# Pairing a nanobody with the helix and strand of a DUF493 domain

The site on this DUF493 domain-containing protein from Ignavibacteriota posed a mixed chemical problem. Greasy side chains (Leu27, Ile31, Ile45) lay among acids (Glu28, Glu35, Asp42, Glu44), across a helix, a loop and a strand. A binder had to cover the hydrocarbon without stranding charged groups away from water.

Target sequence: MIIGEGNKKPNIEYPCKWTFKVIGNDLEKMIAAMEEVSTGFDYEITSSNISKKGNYFSMNLIVLLNSDTERISIYNLLSERPCIKYIL

Starting nanobody: QVQLVESGGGLVQAGDSLRLACAASGIISSISAIGWFRQAPGKEREYIARIIVEVDYTYYADSVKGRYTISRDNAKNTAYLQMNSLKPEDTANYYCAALTGDVLYSRIDKYDYWGQGTQVTVSS

The predicted pose of the binder on its target:
């Protein structure tokens, strides 16, 4: 289920770069998970709060996607990881 | 501006070890990750290892995993690549490269700062 869906299916034009905002509690495991899930894709990982002291880290996984199937697959694989608490 | 200089390459025999160094200068605080790459004769430059500076997170390509180790000496602004159990297939020109800002991983063509390279030759 895609968070924030309020209307009928929006059209996303592919290919496109999509940003998954990944929030979790274990930086090393989060990076490993994002790399594993994104194998075979053109991707980039950037930090938003990597140096912030606290309970959670926020990072961006930016992936060049060719379809909704790919986008939904990556979302689901990320959400299966215990270290990842939210995907925005 | 970041400048990178590799050192420590040379001619060794199969089974030997070698340690490469990547000395950084310039605006070192801007470096977010240091990557190691190699290029064998007639082949494309390939990614082999990376360290994310702020948290010392390391990642290795399957071809070198278990044999190569990255470390850093922050006082010298230097990253090291320890290469063990060397094989003739490891013969290549070895490069370090830097990502800056908030980028932790990117494609090879996105690295803005590169060293000149250091040659490693492994004889049988």
């Amino acid at each position: 289920m895609i968070i924030g869906e309020g209307n009928k299916k929006p059209n996303i034009e592919y290919p496109c770069k999509w940003t998954f905002k990944v929030i979790g509690n274990d930086l090393e495991k989060m990076i490993a998970a994002m790399e594993e899930v994104s194998t075979g894709f053109d991707y980039e990982i950037t930090s938003s709060n990597i140096s912030k002291k606290g309970n959670y880290f926020s990072m961006n996984l930016i992936v060049l996607l060719n379809s909704d199937t790919e986008r939904i697959s990556i979302y689901n694989l990320l959400s299966e990881r215990p270290c990842i608490k939210y995907i925005l | 501006q970041v400048q990178l200089v590799e050192s420590g390459g040379g001619l060794v025999q199969a089974g030997d070890s070698l340690r490469l160094a990547c000395a950084a200068s310039g605006i070192i605080s801007s470096i977010s990750a240091i990557g190691w790459f190699r290029q064998a004769p007639g082949k494309e430059r390939e990614y082999i290892a990376r360290i994310i500076v702020e948290v010392d997170y390391t990642y290795y390509a399957d071809s070198v995993k278990g044999r190569y180790t990255i470390s850093r000496d922050n006082a010298k602004n230097t990253a090291y690549l320890q290469m063990n159990s060397l094989k003739p297939e490891d013969t290549a020109n070895y490069y370090c490269a830097a990502l800056t800002g908030d980028v932790l991983y990117s494609r090879i063509d996105k690295y803005d700062y590169w060293g000149q390279g250091t040659q490693v030759t492994v004889s049988s």

Residues are numbered sequentially along each chain, not by an antibody scheme. All structures and binding effects described here were computed, and none was measured.

In the starting model, the binder's CDR2 loop faced the helix, with Arg50 pairing with the target's Glu35. Its CDR3 loop followed the strand, making backbone hydrogen bonds to the target's Ile45 and Ser47. Every swap below was made in the binder, on the best design so far.

## The helix face and the strand edge

The first variant combined Tyr57 to Trp, Asp102 to Asn and Arg107 to Gly, and its predicted affinity was lower. Tyr57 had rested on the target's Glu28 and Ile31, Asp102 had lain against Thr46, and Arg107 had formed a salt bridge with Asp42. Glycine could not supply that bridge, but the variant had no reliable docked structure and no single swap could be blamed.

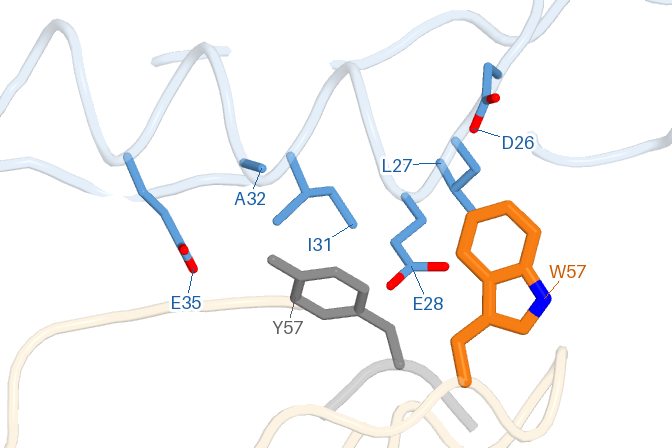
Tyr57 to Trp near the target's Glu28 and Ile31, with the old side chain gray, the new one orange and target residues blue. Each close-up shows one of several predicted models, with close polar atoms joined by dashes; the description keeps to bonds found in a majority of the models.

Tyr105 to Met left predicted binding about the same. Methionine kept the tyrosine's contacts with the target's Tyr43 and Ile45, including the backbone hydrogen bond, and also reached Ile31 and Glu35. Nearby, the binder's Ser106 lost its hydrogen bond to Glu44. The aromatic ring appeared dispensable, and the swap was not kept.

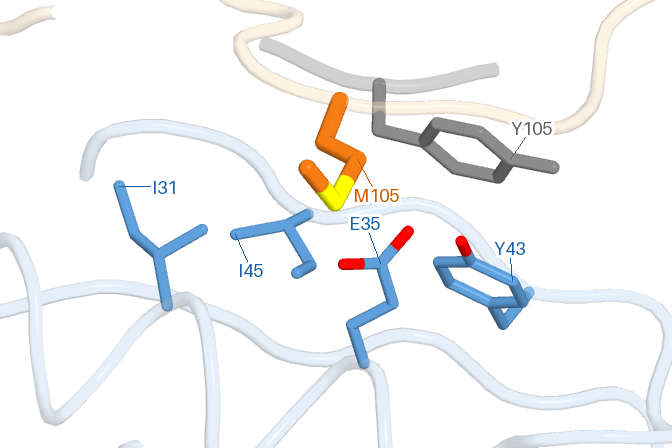
Tyr105 to Met among the target's Ile31, Glu35, Tyr43 and Ile45.

A variant carrying Asp102 to Lys, Ser106 to Trp and Arg107 to Lys was expected to be a weaker binder. The original residues had met the target's Thr46, Glu44 and Asp42, respectively, and their replacements could not be placed with confidence. Extra positive charge might seem suited to an acidic site, but here it came with a bulky ring, and the effects were inseparable.

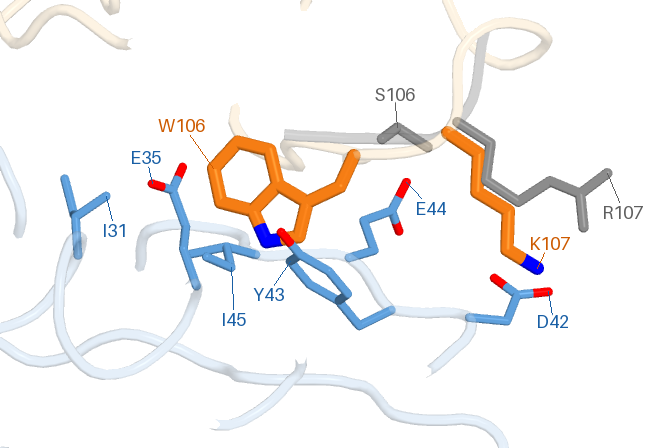
Ser106 to Trp and Arg107 to Lys, overlaid on the earlier pose beside the target's Asp42 and Glu44.

With Tyr105 to Trp, predicted affinity was essentially unchanged. The larger ring held on to the target's Ile45 and traded Tyr43 for Ile31 and Glu35, while the binder's Ser106 let go of Glu44. Added bulk brought no net benefit, so tyrosine stayed.

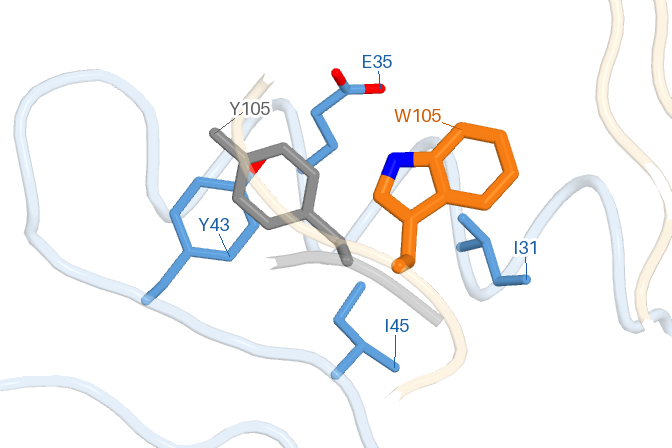
Tyr105 to Trp with the target's Ile31, Glu35, Tyr43 and Ile45.

Tyr57 to Trp, made alone, was expected to hurt. Tyrosine had lain against Glu28 and Ile31 on the target's helix, whereas the tryptophan variant found no dependable pose. The wider ring may have fitted poorly there. This swap alone could have accounted for the first variant's result, though that did not clear its companions.

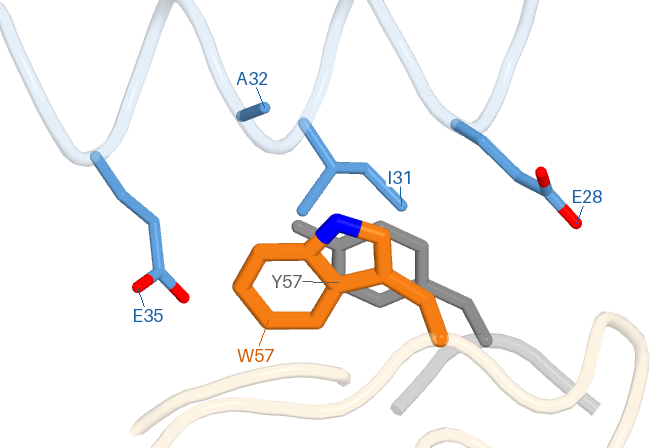
Tyr57 to Trp beside the target's Glu28, Ile31, Ala32 and Glu35.

Ser106 to Pro reduced predicted binding. Serine had hydrogen-bonded to the target's Glu44, and the proline variant's placement was uncertain. Both single swaps at position 105 had shed that bond without net cost, so proline's restriction of the CDR3 backbone seemed the likelier cause.

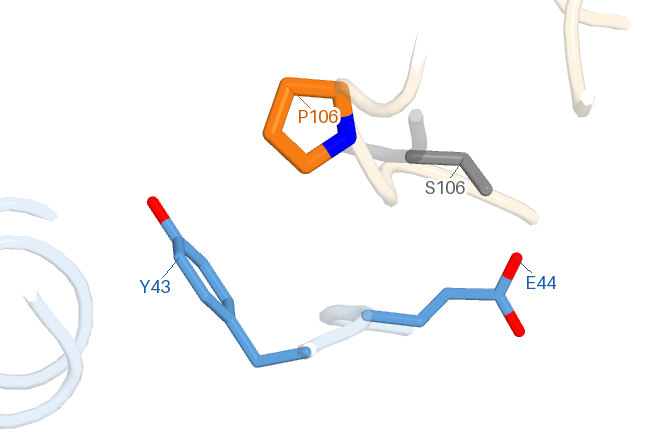
Ser106 to Pro, overlaid on the earlier pose near the target's Tyr43 and Glu44.

## CDR3 at the target's Ser47

Asp102 to Gly raised predicted affinity greatly, and this variant became the best design so far. Glycine gave up the packing against the target's Thr46, kept the backbone pairing with Ser47 and added a hydrogen bond from its own backbone to that residue. The pose shifted: the binder's Arg50 switched from Glu35 to Glu28, its Tyr47 also bonded to Glu28, and its Ile52 reached Leu27. Glycine's freedom may have let the loop settle against the strand, and removing a negative charge may also have suited this acidic surface.

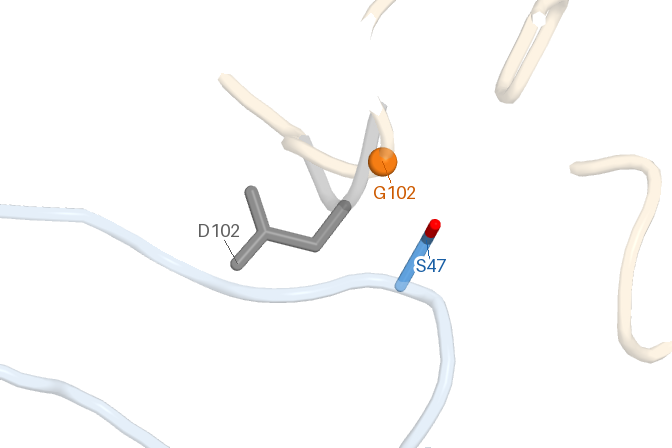
Asp102 to Gly at the target's Ser47, with the old binder overlaid on the new pose.

## CDR2 beside the target's Leu27

Tyr57 to Leu made for a much weaker predicted binder. In the shifted pose, tyrosine had packed against the target's Leu27 and Phe57. Leucine kept Leu27 but exchanged Phe57 for Glu28. The binder moved again, losing the bonds from its Tyr47 and Arg50 to Glu28 and the contact between its Ile52 and Leu27.

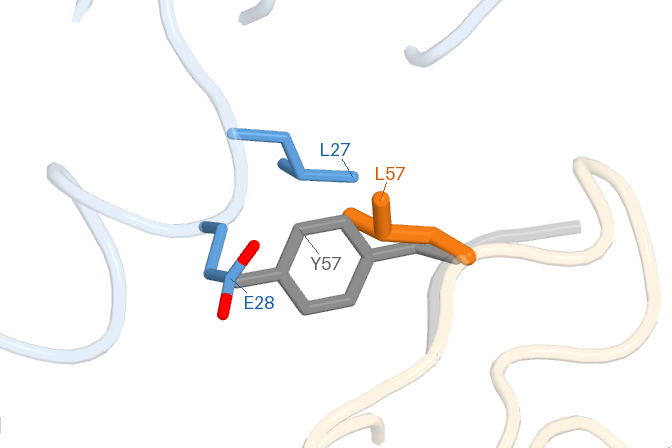
Tyr57 to Leu near the target's Leu27 and Glu28, with the old binder overlaid on the new pose.

Tyr57 to Ile, in turn, had no clear effect on predicted binding and was not adopted. Isoleucine touched the same target residues as leucine, and the same links to Glu28 disappeared. This time, however, the binder's Arg50 regained Glu35, Val55 met Leu27 and Glu54 met Ile50. Those gains may have compensated, although the contacts at position 57 did not explain why the isomers differed.

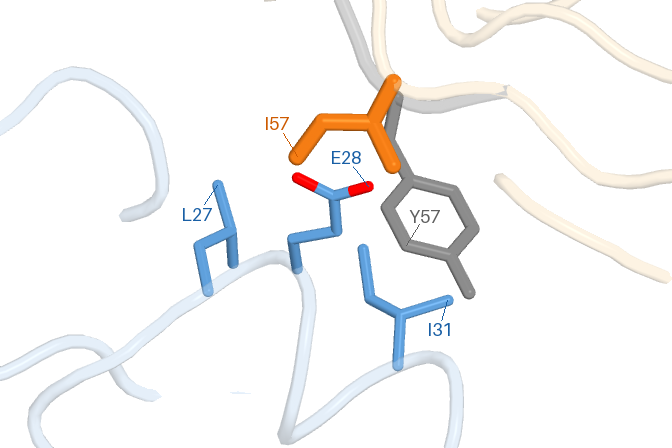
Tyr57 to Ile with the target's Leu27, Glu28 and Ile31, the old binder overlaid on the new pose.

Predicted affinity fell sharply with Tyr57 to Gln. The polar side chain touched only the target's Glu28, abandoning Leu27 and Phe57, and the binder's Tyr47 lost its hydrogen bond. Position 57 seemed to need a nonpolar surface, but leucine and tryptophan suggested that shape mattered too.

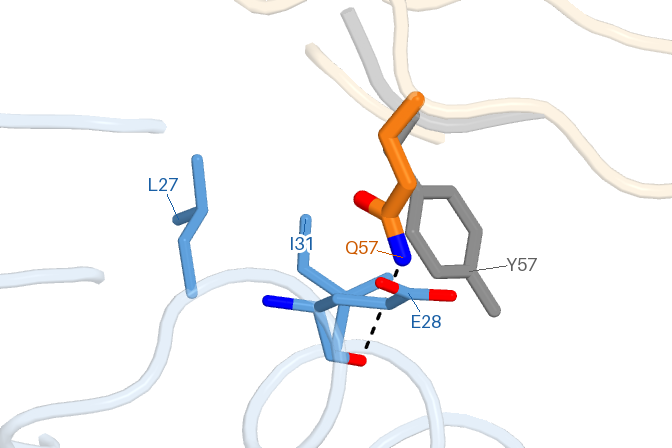
Tyr57 to Gln near the target's Leu27, Glu28 and Ile31, the old binder overlaid on the new pose.

## Both loops across the helix and strand

Ser106 to Asn was expected to hurt considerably. Since the glycine swap, serine had sat against the target's Ala32, with its backbone hydrogen-bonded to Glu35. Asparagine only grazed Glu44, Ile45 and Thr46 in a displaced pose. The binder's Arg50 lost Glu28 and Gly102 lost its added bond to Ser47, losses that a new salt bridge from Lys65 to Glu28 apparently did not offset.

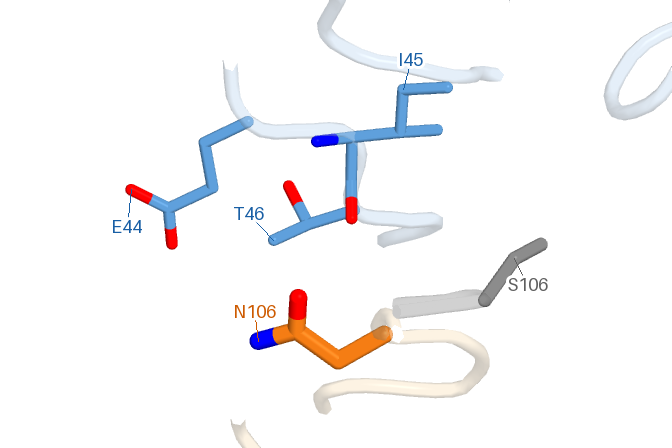
Ser106 to Asn by the target's Glu44, Ile45 and Thr46, with the old binder overlaid on the new pose.

Glu54 to Asp, Tyr57 to Phe and Gly102 to Asp together gave much lower predicted affinity. The outgoing residues had engaged the target's Ser47, Ser48, Leu27 and Phe57, and no trustworthy pose remained. Undoing the glycine swap was a plausible cause, but the two conservative changes were never tested alone.

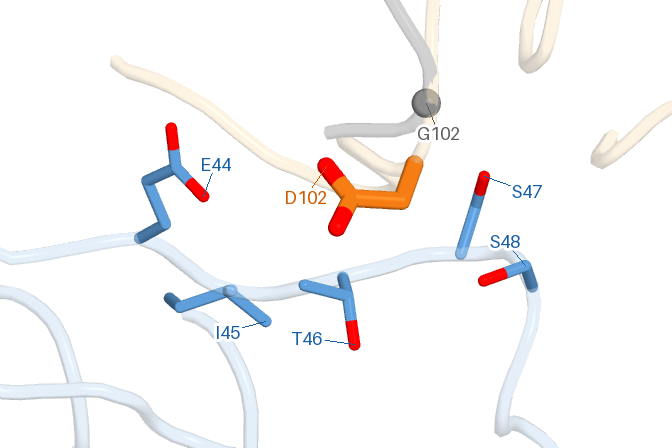
Gly102 to Asp, overlaid on the earlier pose along the target's Glu44 to Ser48.

Tyr105 to Ser improved predicted binding and was carried forward. The ring had packed against the target's Glu35 and Tyr43, whereas serine hydrogen-bonded to Glu35, and the binder's Arg107 released its backbone bond to that acid. A small hydroxyl group may have suited the carboxylate better than a ring did, consistent with the earlier lack of gain from methionine or tryptophan.

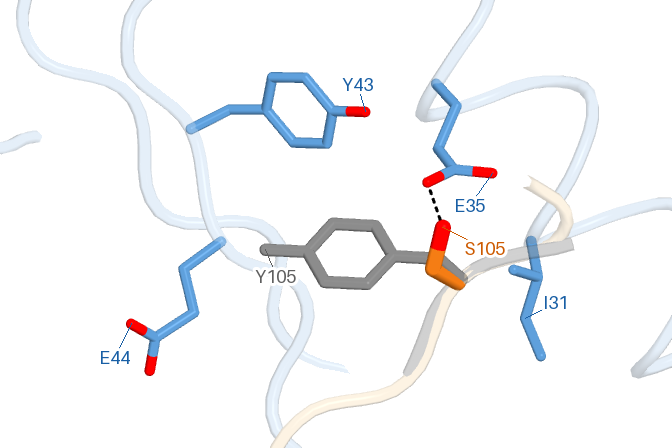
Tyr105 to Ser among the target's Ile31, Glu35, Tyr43 and Glu44.

Ser106 to Tyr produced a weaker predicted binder. Tyrosine kept serine's contacts with the target's Ala32 and Glu35, added packing on Glu28 and Ile31, and bonded to the Glu28 backbone. Elsewhere, the binder's Tyr47 lost Glu28, Gly102 lost its added bond to Ser47, and Leu104 left Ile50 for Met59. The local gains seemed to come at the expense of the wider fit.

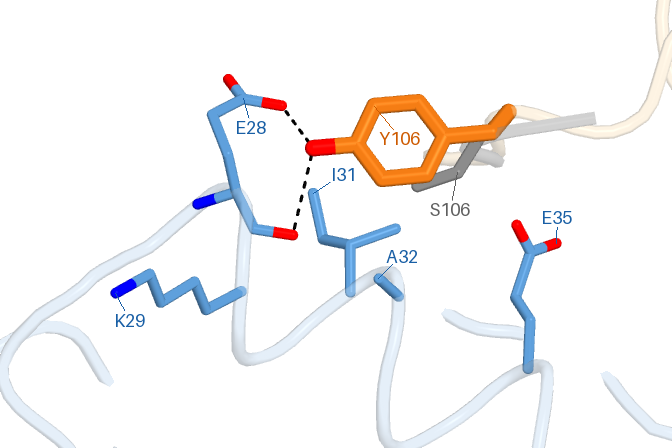
Ser106 to Tyr against the target's Glu28, Ile31, Ala32 and Glu35.

Combining Ala33 to Gln, Val55 to Tyr and Ser106 to Tyr gave higher predicted affinity and a new best design so far. The pose shifted, and Tyr106 now lay against the target's Glu35 and Tyr43, with a backbone hydrogen bond to the latter. Tyr55 covered Leu27, where valine had touched Ile50, and the binder's Arg50 returned to Glu35. Position 33, in CDR1, made no steady contact before or after. Since Tyr106 alone had been unfavorable, the gain apparently required one or both of the other swaps.

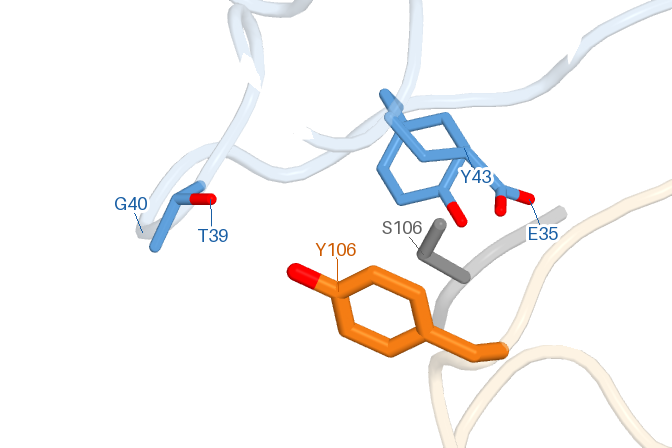
Ser106 to Tyr near the target's Glu35 and Tyr43, with the old binder overlaid on the new pose.

A variant with Tyr55 to Lys, Leu104 to Phe and Tyr106 to Ile showed greatly reduced predicted binding. It replaced the residues covering the target's Leu27, its Ile31 and Ile45, and its Glu35 and Tyr43, and yielded no credible pose. A charge beside Leu27 or crowding at Ile45 could have contributed, but neither was isolated.

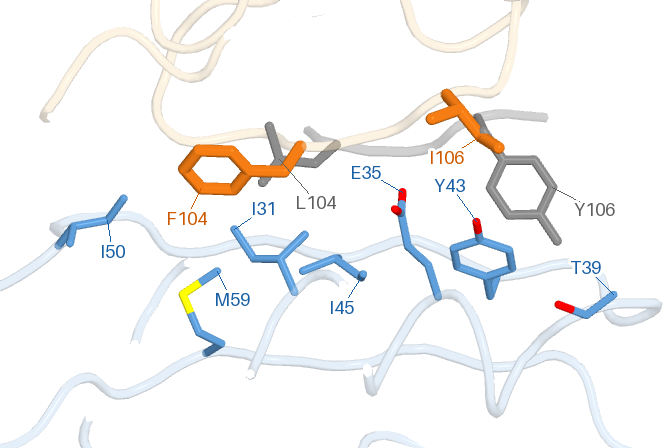
Leu104 to Phe and Tyr106 to Ile near the target's Ile31, Glu35, Tyr43 and Ile45.

## The assembled interface

The best design overall carried Ala33 to Gln, Val55 to Tyr, Asp102 to Gly, Tyr105 to Ser and Ser106 to Tyr. Its interface was modelled with confidence, and its predicted affinity was far higher than that of the starting nanobody.

Final sequence: QVQLVESGGGLVQAGDSLRLACAASGIISSISQIGWFRQAPGKEREYIARIIVEYDYTYYADSVKGRYTISRDNAKNTAYLQMNSLKPEDTANYYCAALTGGVLSYRIDKYDYWGQGTQVTVSS

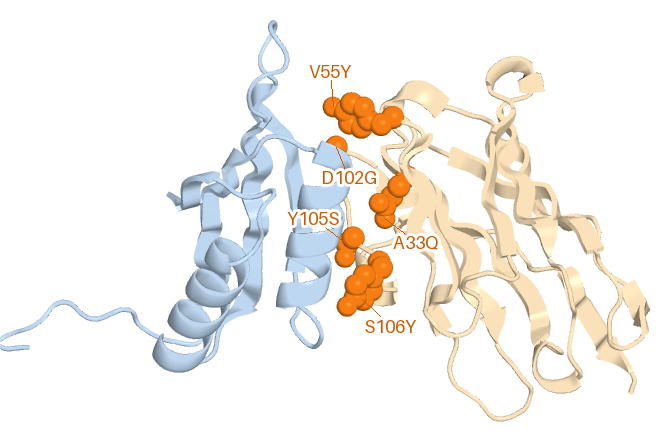
The whole final complex, with the target pale blue, the binder pale orange and side chains that differ from the start as orange spheres.

The predictions favored nonpolar cover for the target's Leu27 and Ile31, supplied by the binder's Ile52, Tyr55, Tyr57, Tyr59 and Leu104, with Leu104 also pairing backbones with Ile45. Positive side chains met the acids: Arg50 bridged to Glu35, and Lys110 to Asp42 and Glu44. The binder's Arg107 lay along the target's Phe41 to Tyr43.

In CDR3, the predictions favored glycine at 102, although it kept no steady contact in the final pose, and a small hydroxyl side chain at 105, which ended up bonded to the target's Tyr43 backbone. Tyrosine at 106 was favored only in the company of Gln33 and Tyr55. Position 57 accepted tyrosine or, in the one background tested, isoleucine. The choices to avoid, by these predictions, were tryptophan, leucine or glutamine at 57, proline or asparagine at 106, and aspartate at 102.